Substitutions in an antibody Fv designed against a DUF1653 domain-containing protein

The target is a DUF1653 domain-containing protein: MSLQRGIYQHYKGNLYQVFSVAKHSETEEELVVYQCLYGDYSTWVRPLEMFTETLKMADGSIVPRFKLIQST

The starting Fv, with heavy (HC) and light (LC) chains each numbered sequentially, is: VH: EVQLVQSGAEVKKPGASVKVSCKASGYTLSKEDHHWVRQAPGQGLEWIGGIFYDIHSTIYRRKFQGRVTMTADTSTSTVYMELSSLRSEDTAVYYCAREEETGEFYWGQGTLVTVSS VL: DVQVTQSPSSLSASVGDRVTITCRSSQSLLLFFNVYLLSWYLHKPGKAPQLLIYEASNRASGVPDRFSGSGSGTDFTLTISSLQPEDFATYYCMQLFYTTYTFGQGTKVEIK

Co-folded model of the target and the binder:
């Protein structure tokens, strides 16, 4: 399953550019490659399942941990 | 039981630094965001900054950028805030807080920092 | 930066009164699908702040039913339906905007 490239918003409001989904060369775990669009603009990786998980809010609503805002 | 216990009151001279500690118990330190908030005499609450675990980032309010450092030591379950180049207007009660849900701060008891010549 | 303004700055009331405090931001704070990241705190001198309401309308554990929050967009309200002696305190709203938390200036509720 591919992840759409684009600008994502973390549920606390921060913005990220997702570049791709990569595989770890030793474990083959799928990792989302993304860059902070704030602060030092550092680049990070996170397991695909963690990036795409959802959260249950206090009112029972389900929101994504990272929401696609704009495709690129 | 979840608790945040802060270090004791401090008296500092202008130009010095202060490092306030906040010892956490009853939860995994690296799994929750932590914040520092202050209240100067006669003033409201002011967010200084926070350590955000999920994004591996520490974010400071712009006015404190360059003077504040926030760190966490998971081996001792302690978070720290260091404020440098102290001025008299930095006199305040400093609170650490953990954040459970977004905007749900649970606070330490506060640490009075007095800056006087 | 987002500006957060509370109204009124202070008020005097009697036990049993209905009290309404408003919080207004300079920008809309709706980030995720109708979820407003706004909280209300009670603060007394010498005590740590106490959480009352989170996500605009959800009462924190142990907070009495007389406290309620409402609002949307840029305008939010804390209501105390029947003021009690322990409710004389300063109240703050706090809003999240792009990982930055901003407090309103506070509303002092005094006994009349």
């Amino acid at each position: 399953m591919s992840l759409q490239r684009g600008i994502y918003q973390h549920y606390k409001g921060n913005l990220y550019q997702v570049f791709s989904v990569a595989k770890h060369s030793e474990t083959e775990e799928e990792l989302v490659v993304y860059q902070c669009l704030y602060g030092d603009y550092s680049t990070w990786v996170r397991p695909l399942e963690m990036f795409t998980e959802t959260l249950k809010m206090a009112d029972g609503s389900i929101v994504p941990r990272f929401k696609l805002i704009q495709s690129t | 039981e979840v608790q945040l216990v802060q270090s004791g009151a401090e008296v500092k001279k202008p130009g010095a630094s202060v490092k306030v500690s906040c010892k956490a118990s009853g939860y995994t330190l690296s799994k929750e965001d932590h914040h520092w908030v202050r209240q100067a005499p006669g003033q409201g609450l002011e967010w200084i900054g926070g350590i955000f675990y999920d994004i591996h980032s520490t974010i400071y309010r712009r006015k404190f950028q360059g003077r504040v450092t926030m760190t966490a030591d998971t081996s001792t379950s302690t978070v720290y805030m260091e404020l440098s180049s102290l001025r008299s207007e930095d006199t305040a009660v400093y609170y650490c807080a953990r954040e459970e849900e977004t905007g749900e701060f649970y606070w330490g008891q506060g640490t009075l920092v007095t800056v006087s010549s | 930066d987002v500006q957060v303004t509370q109204s009124p700055s202070s008020l005097s009331a009697s036990v049993g009164d209905r009290v309404t405090i408003t919080c207004r931001s300079s920008q809309s704070l709706l980030l995720f699908f109708n979820v407003y990241l706004l909280s209300w705190y009670l603060h007394k001198p010498g005590k740590a702040p106490q959480l009352l309401i989170y996500e605009a309308s959800n009462r924190a554990s142990g907070v009495p039913d007389r406290f309620s929050g409402s609002g949307s967009g840029t305008d939010f309200t804390l209501t105390i339906s029947s003021l009690q002696p322990e409710d004389f305190a300063t109240y703050y709203c706090m809003q999240l905007f792009y990982t930055t938390y901003t407090f309103g200036q506070g509303t002092k509720v005094e006994i009349k």

All structures and outcomes described here are predicted, and none rests on a binding measurement.

Step 1 introduces LC E55V and LC Y101Q, and the variant performs on a par with the starting design, which remains the running best. LC E55 lies against target M57 and hydrogen-bonds to the backbone of target A58, but it also sits near the like-charged target D59. Valine keeps none of these contacts, so relief of repulsion may offset the lost bond. LC Y101 only grazes target K12, and glutamine makes no lasting contact.

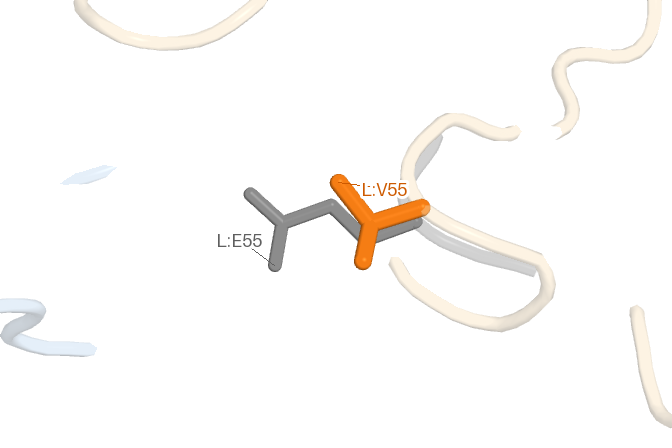
LC E55V, with the old binder overlaid on the new pose, the old side chain in gray and the new in orange; target residues, blue in other close-ups, are too distant to appear. These views use one predicted model apiece and draw its polar contacts as dashes; a bond that most other predictions lack is treated as absent in the text.

Step 2, HC D54R, underperforms the running best in silico. In CDR-H2, the aspartate forms salt bridges with target R46 and R65 and a hydrogen bond with target H10. The arginine variant cannot be placed reliably on the target. A likely reason is that it brings a positive charge to a site already lined by two arginines.

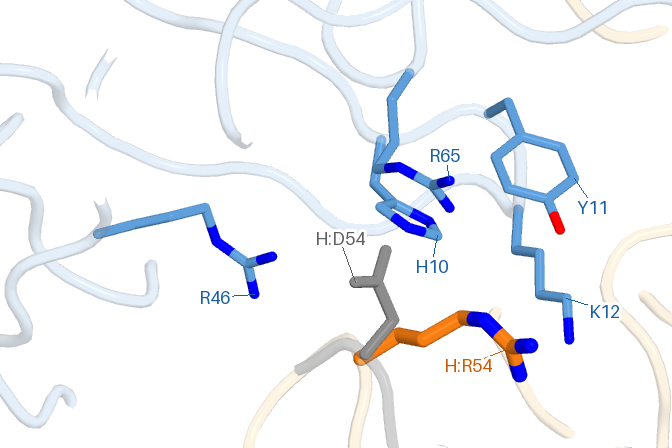
HC D54R, shown with target H10, Y11, K12, R46 and R65.

Step 3 pairs LC L31Y with LC F32Y and outperforms the running best, so both are carried forward. The leucine hardly reaches the target, whereas LC Y31 contacts target H10, Y11, V63, P64 and K67 and hydrogen-bonds to the backbone of target P64 and R65. LC Y32 keeps the contact with target K67 and exchanges target Q9 for V63 and P64. Tyrosine offers both a ring and a hydroxyl, which plausibly suits this mix of nonpolar surface and accessible backbone, although neither substitution is tested alone.

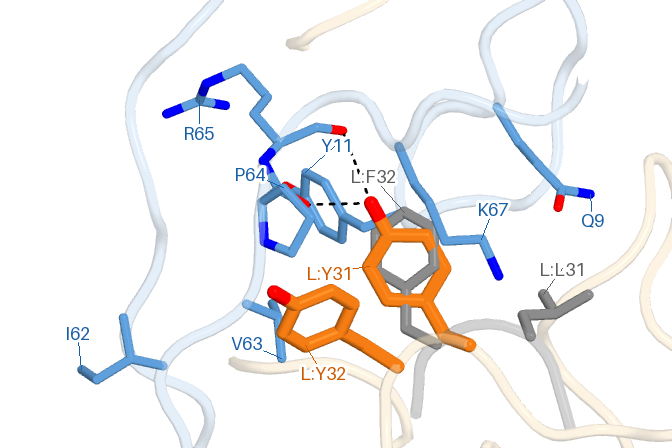
LC L31Y and LC F32Y, with target residues including Q9, Y11, V63, P64, R65 and K67.

In step 4, HC S57Q outperforms the running best and is retained. The serine hydrogen-bonds to target Y38, while the longer glutamine rests against that residue. Elsewhere, LC F97 gains contacts with target Y11 and K12. Broader packing may be worth more here than the serine's single hydrogen bond.

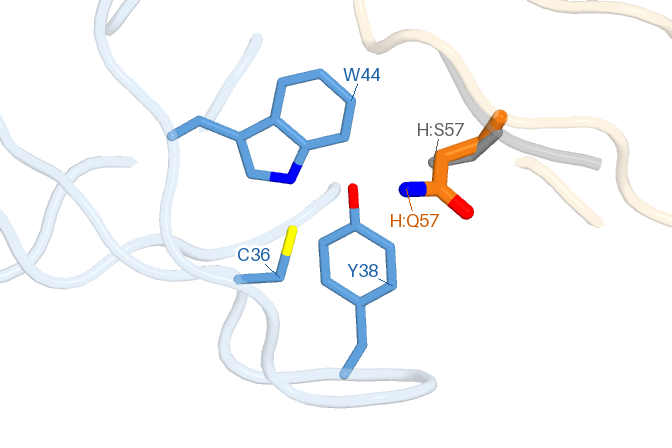
HC S57Q, shown with target C36, Y38 and W44.

Step 5 combines HC H56G with LC F97Y, and the pair underperforms. Glycine gives up most of the contact that the histidine ring makes with target W44. LC F97 touches target Q9, Y11, K12 and G13 and shares a backbone hydrogen bond with the last of these, whereas tyrosine has no stable contact. In CDR-L1, LC Y31 loses contacts as LC Y32 gains them. Either substitution could be responsible on this evidence, and neither is kept.

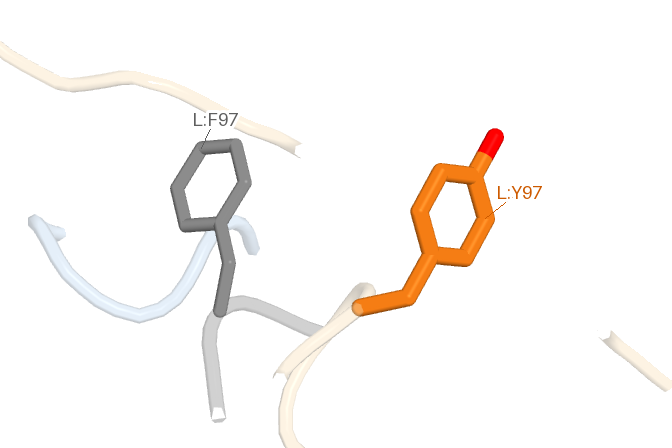
LC F97Y, with the old binder overlaid on the new pose and no target residue near enough to draw.

Step 6, HC I55D, underperforms by a wide margin. The isoleucine packs against target H10. Aspartate instead hydrogen-bonds to target N14, Y16 and Y38, but the binder shifts, separating HC F52 from target K12 and LC Y31 from target H10 and Y11. The new bonds probably fail to repay the cost of placing a charge among these largely aromatic residues.

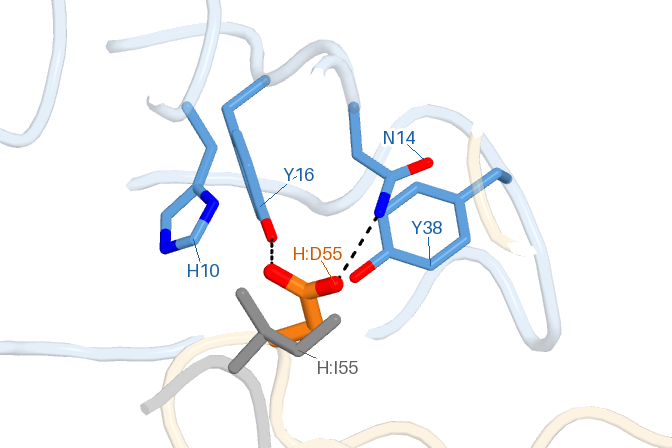
HC I55D, shown with target H10, N14, Y16 and Y38.

With HC Y53S and LC V35I, step 7 underperforms the running best. The marginal contact of HC Y53 with target R65 disappears, while LC I35 settles against target M57, which valine only brushes. HC F52 loses target K12, and LC Y31 loses target H10 and Y11. The local changes are small and do not clearly explain the result.

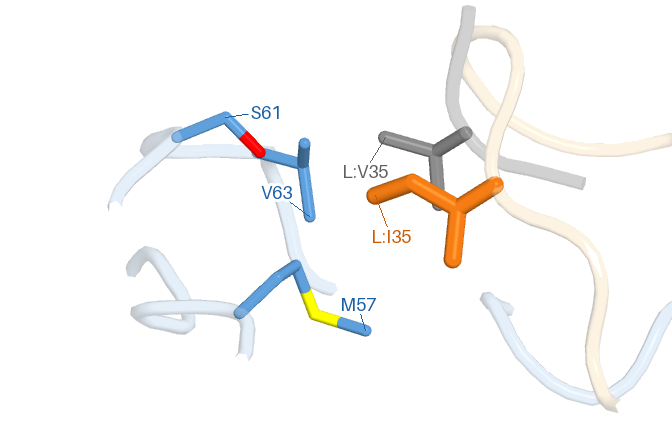
LC V35I, shown with target M57, S61 and V63.

Step 8 makes LC N58Y and LC F97Y, and the variant far outperforms the running best in silico, replacing it. The asparagine scarcely meets target D59, whereas LC Y58 lies against both A58 and D59 in that target loop. LC Y97 again gives up the contacts of the phenylalanine, and LC Y31 leaves target H10 and Y11. Meanwhile, HC E101 in CDR-H3 gains hydrogen bonds to target Y11 and, through its own backbone, to target K12. Because LC F97Y also occurs in the underperforming pair of step 5, the added reach of LC Y58 is an attractive explanation, but no variant isolates it and the two may act together.

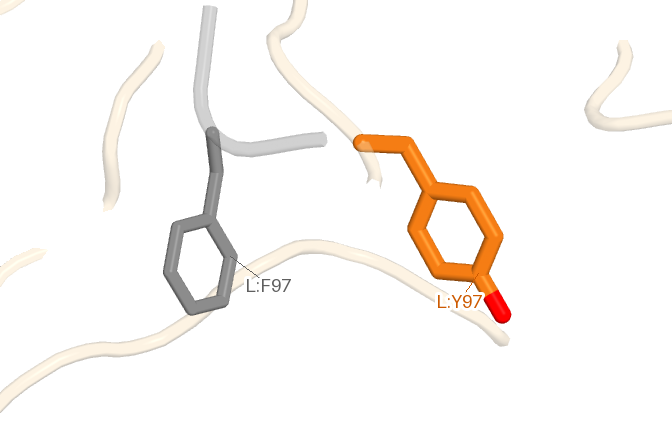
LC F97Y, with the old binder superposed on the new pose and no target residue within drawing range.

Step 9, LC L96I, comes out level with the running best and is not adopted. Leucine packs against target K12, and its isomer only skims it. New contacts elsewhere, including those of HC E101 and LC L37 with target Y11, may compensate, or the leucine contact may simply contribute little.

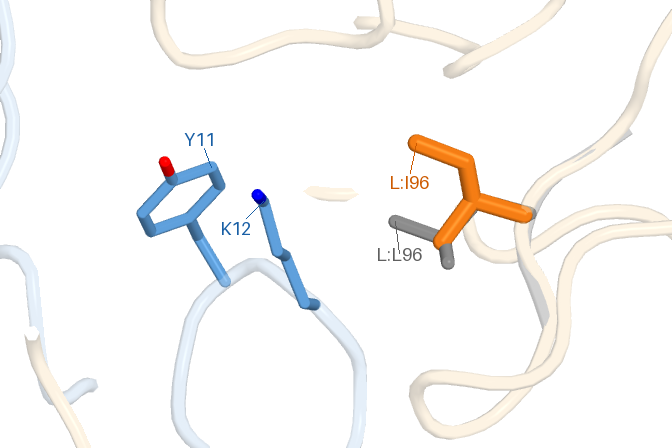
LC L96I, shown with target Y11 and K12.

In step 10, LC Y32D and LC V35M together underperform severely. In the running best, LC Y32 contacts target Y11, V63 and K67 and hydrogen-bonds to the backbone of target P64, R65 and K67. Aspartate engages only target K67 and I69. LC M35 keeps target M57 and adds Y11, but HC E101 and HC T102 lose their packing against target L55 and Y11, respectively. Removal of the well-connected tyrosine is a plausible cause, though the longer methionine may also disturb CDR-H3.

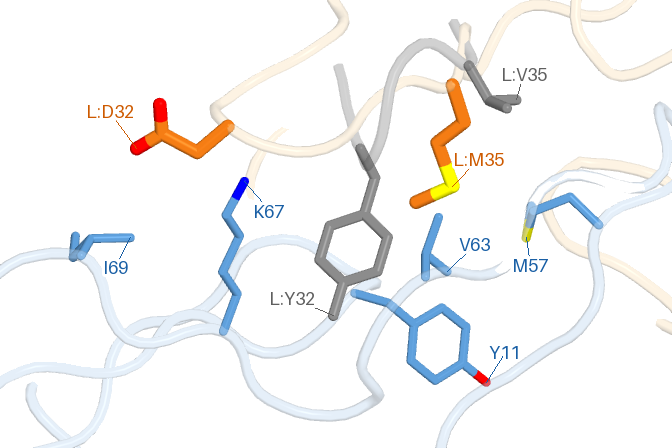
LC Y32D and LC V35M, with the old binder overlaid on the new pose, beside target Y11, M57, V63, K67 and I69.

Step 11 introduces HC D33N and LC Y101P, which greatly underperform the running best. Both original residues hold target K12, HC D33 by a salt bridge and LC Y101 by a hydrogen bond that it lacked at step 1. The neutral asparagine hardly touches the lysine, and proline makes no persistent contact. The salt bridge from HC D54 to target R46 is also lost. The result suggests that the lysine needs its polar partners, although proline could separately distort CDR-L3.

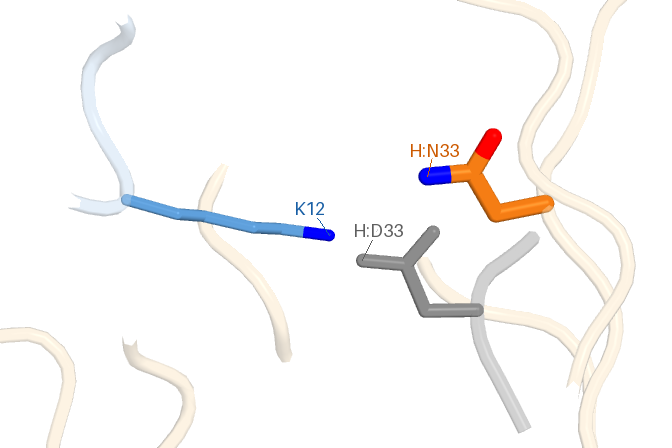
HC D33N, shown with target K12.

Step 12, HC E101N with LC F33E, underperforms by a large margin. HC E101 forms a salt bridge with target R65, hydrogen-bonds to target Y11 and K12, and rests on target L55. In the shifted pose, asparagine touches only target A58. LC F33 covers target V63, P64 and K67, and glutamate holds none of them despite its charge being complementary to the lysine. A polar network and a nonpolar patch are lost at once, so their shares cannot be separated.

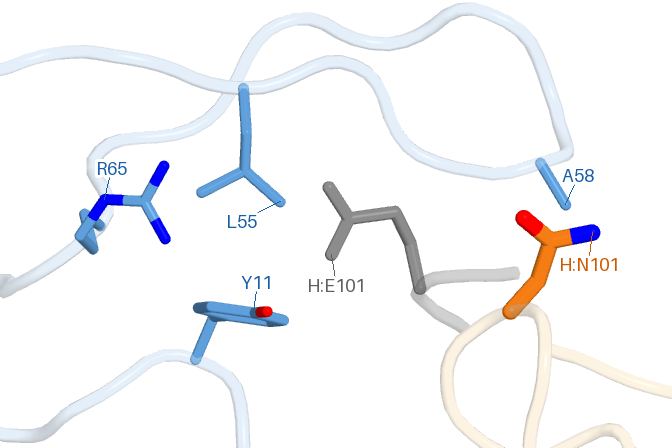
HC E101N, shown with target Y11, L55, A58 and R65.

The single substitution of step 13, LC E55F, strongly underperforms in silico. Phenylalanine stays against target M57 but loses both the packing and the backbone hydrogen bond at target A58. The binder moves, and HC F52 and HC E101 lose their contacts with target K12 and Y11, respectively. Valine also lacks that hydrogen bond yet is tolerated in the earlier background of step 1, so the bulk of the ring is a likelier cause than the lost bond alone.

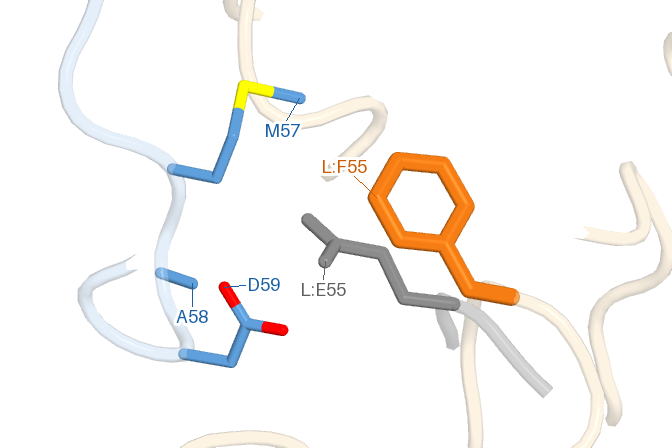
LC E55F, shown with target M57, A58 and D59.

Step 14 combines HC D54Y and LC Y58K and underperforms heavily. No dependable pose emerges, so the new contacts are unknown. Tyrosine cannot reproduce the salt bridges of HC D54 with target R46 and R65, and lysine removes the ring that lies on target A58 and D59. The outcome agrees with step 2 in suggesting a need for negative charge at HC position 54, though the LC substitution may contribute.

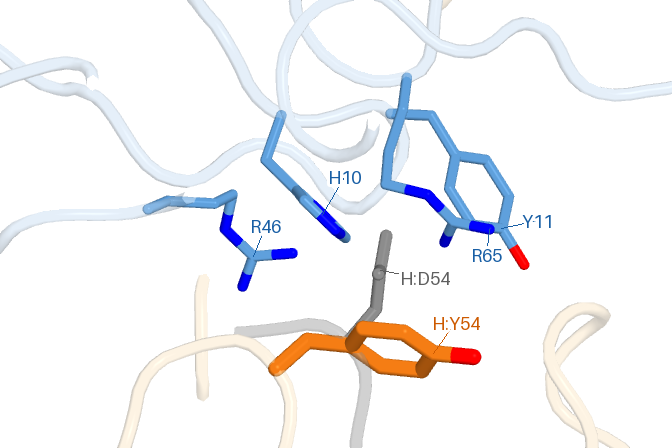
HC D54Y, shown with target H10, Y11, R46 and R65.

In step 15, HC I55V and LC T99S roughly match the running best, which stays unchanged. Valine preserves the packing against target H10 and Y16 and adds target F66. Serine keeps the hydrogen bonds to target N14 and the K12 backbone, trading the threonine's packing for a further bond to that backbone. LC Y101 loses its bond to target K12. Both substitutions conserve the chemistry of their sites, which probably explains the tolerance.

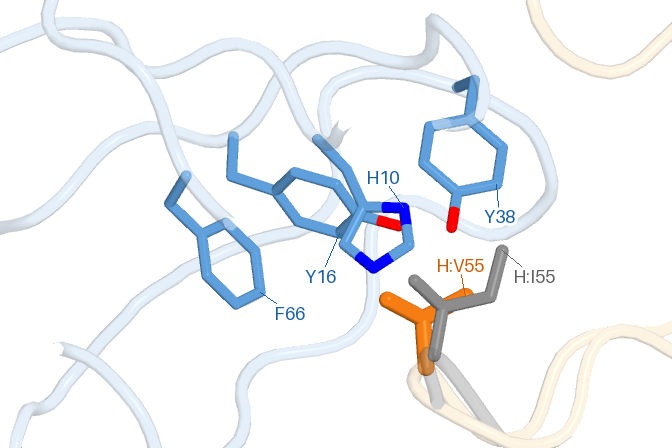
HC I55V, shown with target H10, Y16, Y38 and F66.

Step 16, HC F52R, far underperforms the running best. The phenylalanine lies along target K12. Arginine keeps that contact and adds a hydrogen bond to target N14, but it sets a positive charge beside the lysine. Repulsion, and perhaps competition for the nearby binder carboxylates, appears to outweigh the added bond.

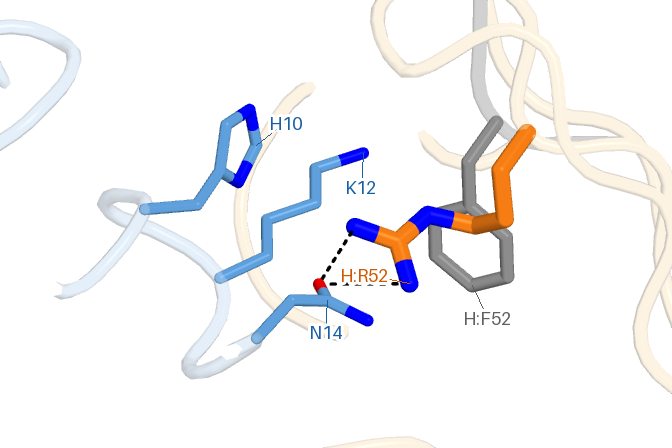
HC F52R, shown with target H10, K12 and N14.

Step 17 makes HC D54E and LC L96Y, and the variant underperforms substantially. Glutamate retains the salt bridges with target R46 and R65 and the hydrogen bond to target H10, but not the aspartate's packing on that histidine or its backbone bond to target R46. LC Y96 only grazes target K12. The pose changes, and HC E101 loses its hold on target Y11, K12 and L55. Both new side chains are larger, and either may displace the binder even though charge is conserved.

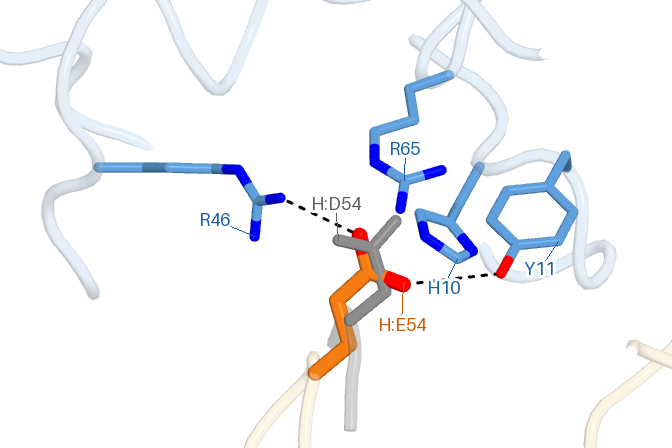
HC D54E, shown with target H10, Y11, R46 and R65.

With HC I55D and LC Y98N, step 18 underperforms by a wide margin. Aspartate replaces packing against target H10 and Y16 with a hydrogen bond to the latter. LC Y98 rests on target G13, whereas asparagine makes only glancing contact with that region. Since HC I55D is already very unfavorable alone in step 6, it may well suffice here, and the cost of LC Y98N remains uncertain.

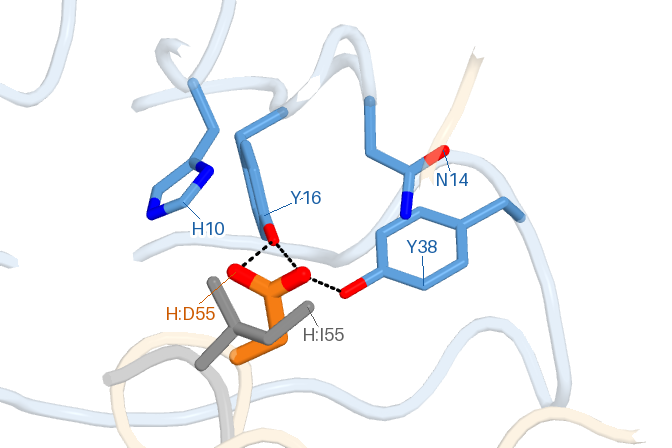
HC I55D, drawn beside target H10, N14, Y16 and Y38.

The overall best is the design from step 8, carrying HC S57Q together with LC L31Y, F32Y, N58Y and F97Y. It far outperforms the starting design in silico, and its interface is predicted with confidence. Its sequence is: VH: EVQLVQSGAEVKKPGASVKVSCKASGYTLSKEDHHWVRQAPGQGLEWIGGIFYDIHQTIYRRKFQGRVTMTADTSTSTVYMELSSLRSEDTAVYYCAREEETGEFYWGQGTLVTVSS VL: DVQVTQSPSSLSASVGDRVTITCRSSQSLLYYFNVYLLSWYLHKPGKAPQLLIYEASYRASGVPDRFSGSGSGTDFTLTISSLQPEDFATYYCMQLYYTTYTFGQGTKVEIK

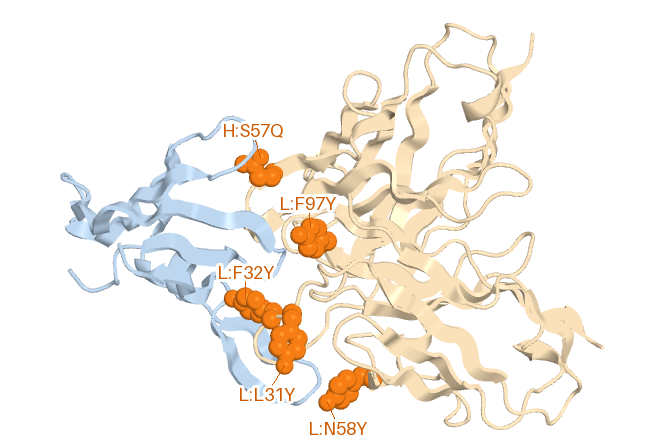
The whole final complex, with the target in pale blue, the binder in pale orange and the side chains that differ from the start as orange spheres.

Against this target, the predictions favor a binder that meets two positively charged sites with acidic side chains. Target K12 pairs with HC D33 and HC E99, with HC F52 alongside and hydrogen bonds from LC T99 and LC Y101. Target R46 and R65 pair with HC D54, and HC E101 bridges target R65 and Y11. Aspartate is the best-supported residue at HC position 54, although glutamate is tested only alongside another substitution.

Around these charges, the predictions favor nonpolar and aromatic packing. This means isoleucine or valine at HC position 55 against target H10 and Y16, glutamine over serine at HC position 57 against target Y38, and probably a ring at HC position 56 against target W44. It also means aromatic residues at LC positions 32 and 33 over target V63, P64 and K67, with tyrosine able to bond to the backbone there, and tyrosine at LC position 58 on target A58 and D59. LC Y31 and LC Y97 arrive in favorable pairs but make no steady contact in the final model, so their own value is unresolved.

The changes most clearly disfavored in the predictions are arginine at HC position 52 or 54, aspartate at HC position 55 and a bulky ring at LC position 55. Variants that replace LC Y32 or LC F33 with an acid also fare poorly, though only paired substitutions test this. Extra hydrogen bonds do not rescue predicted binding when they come with a misplaced charge.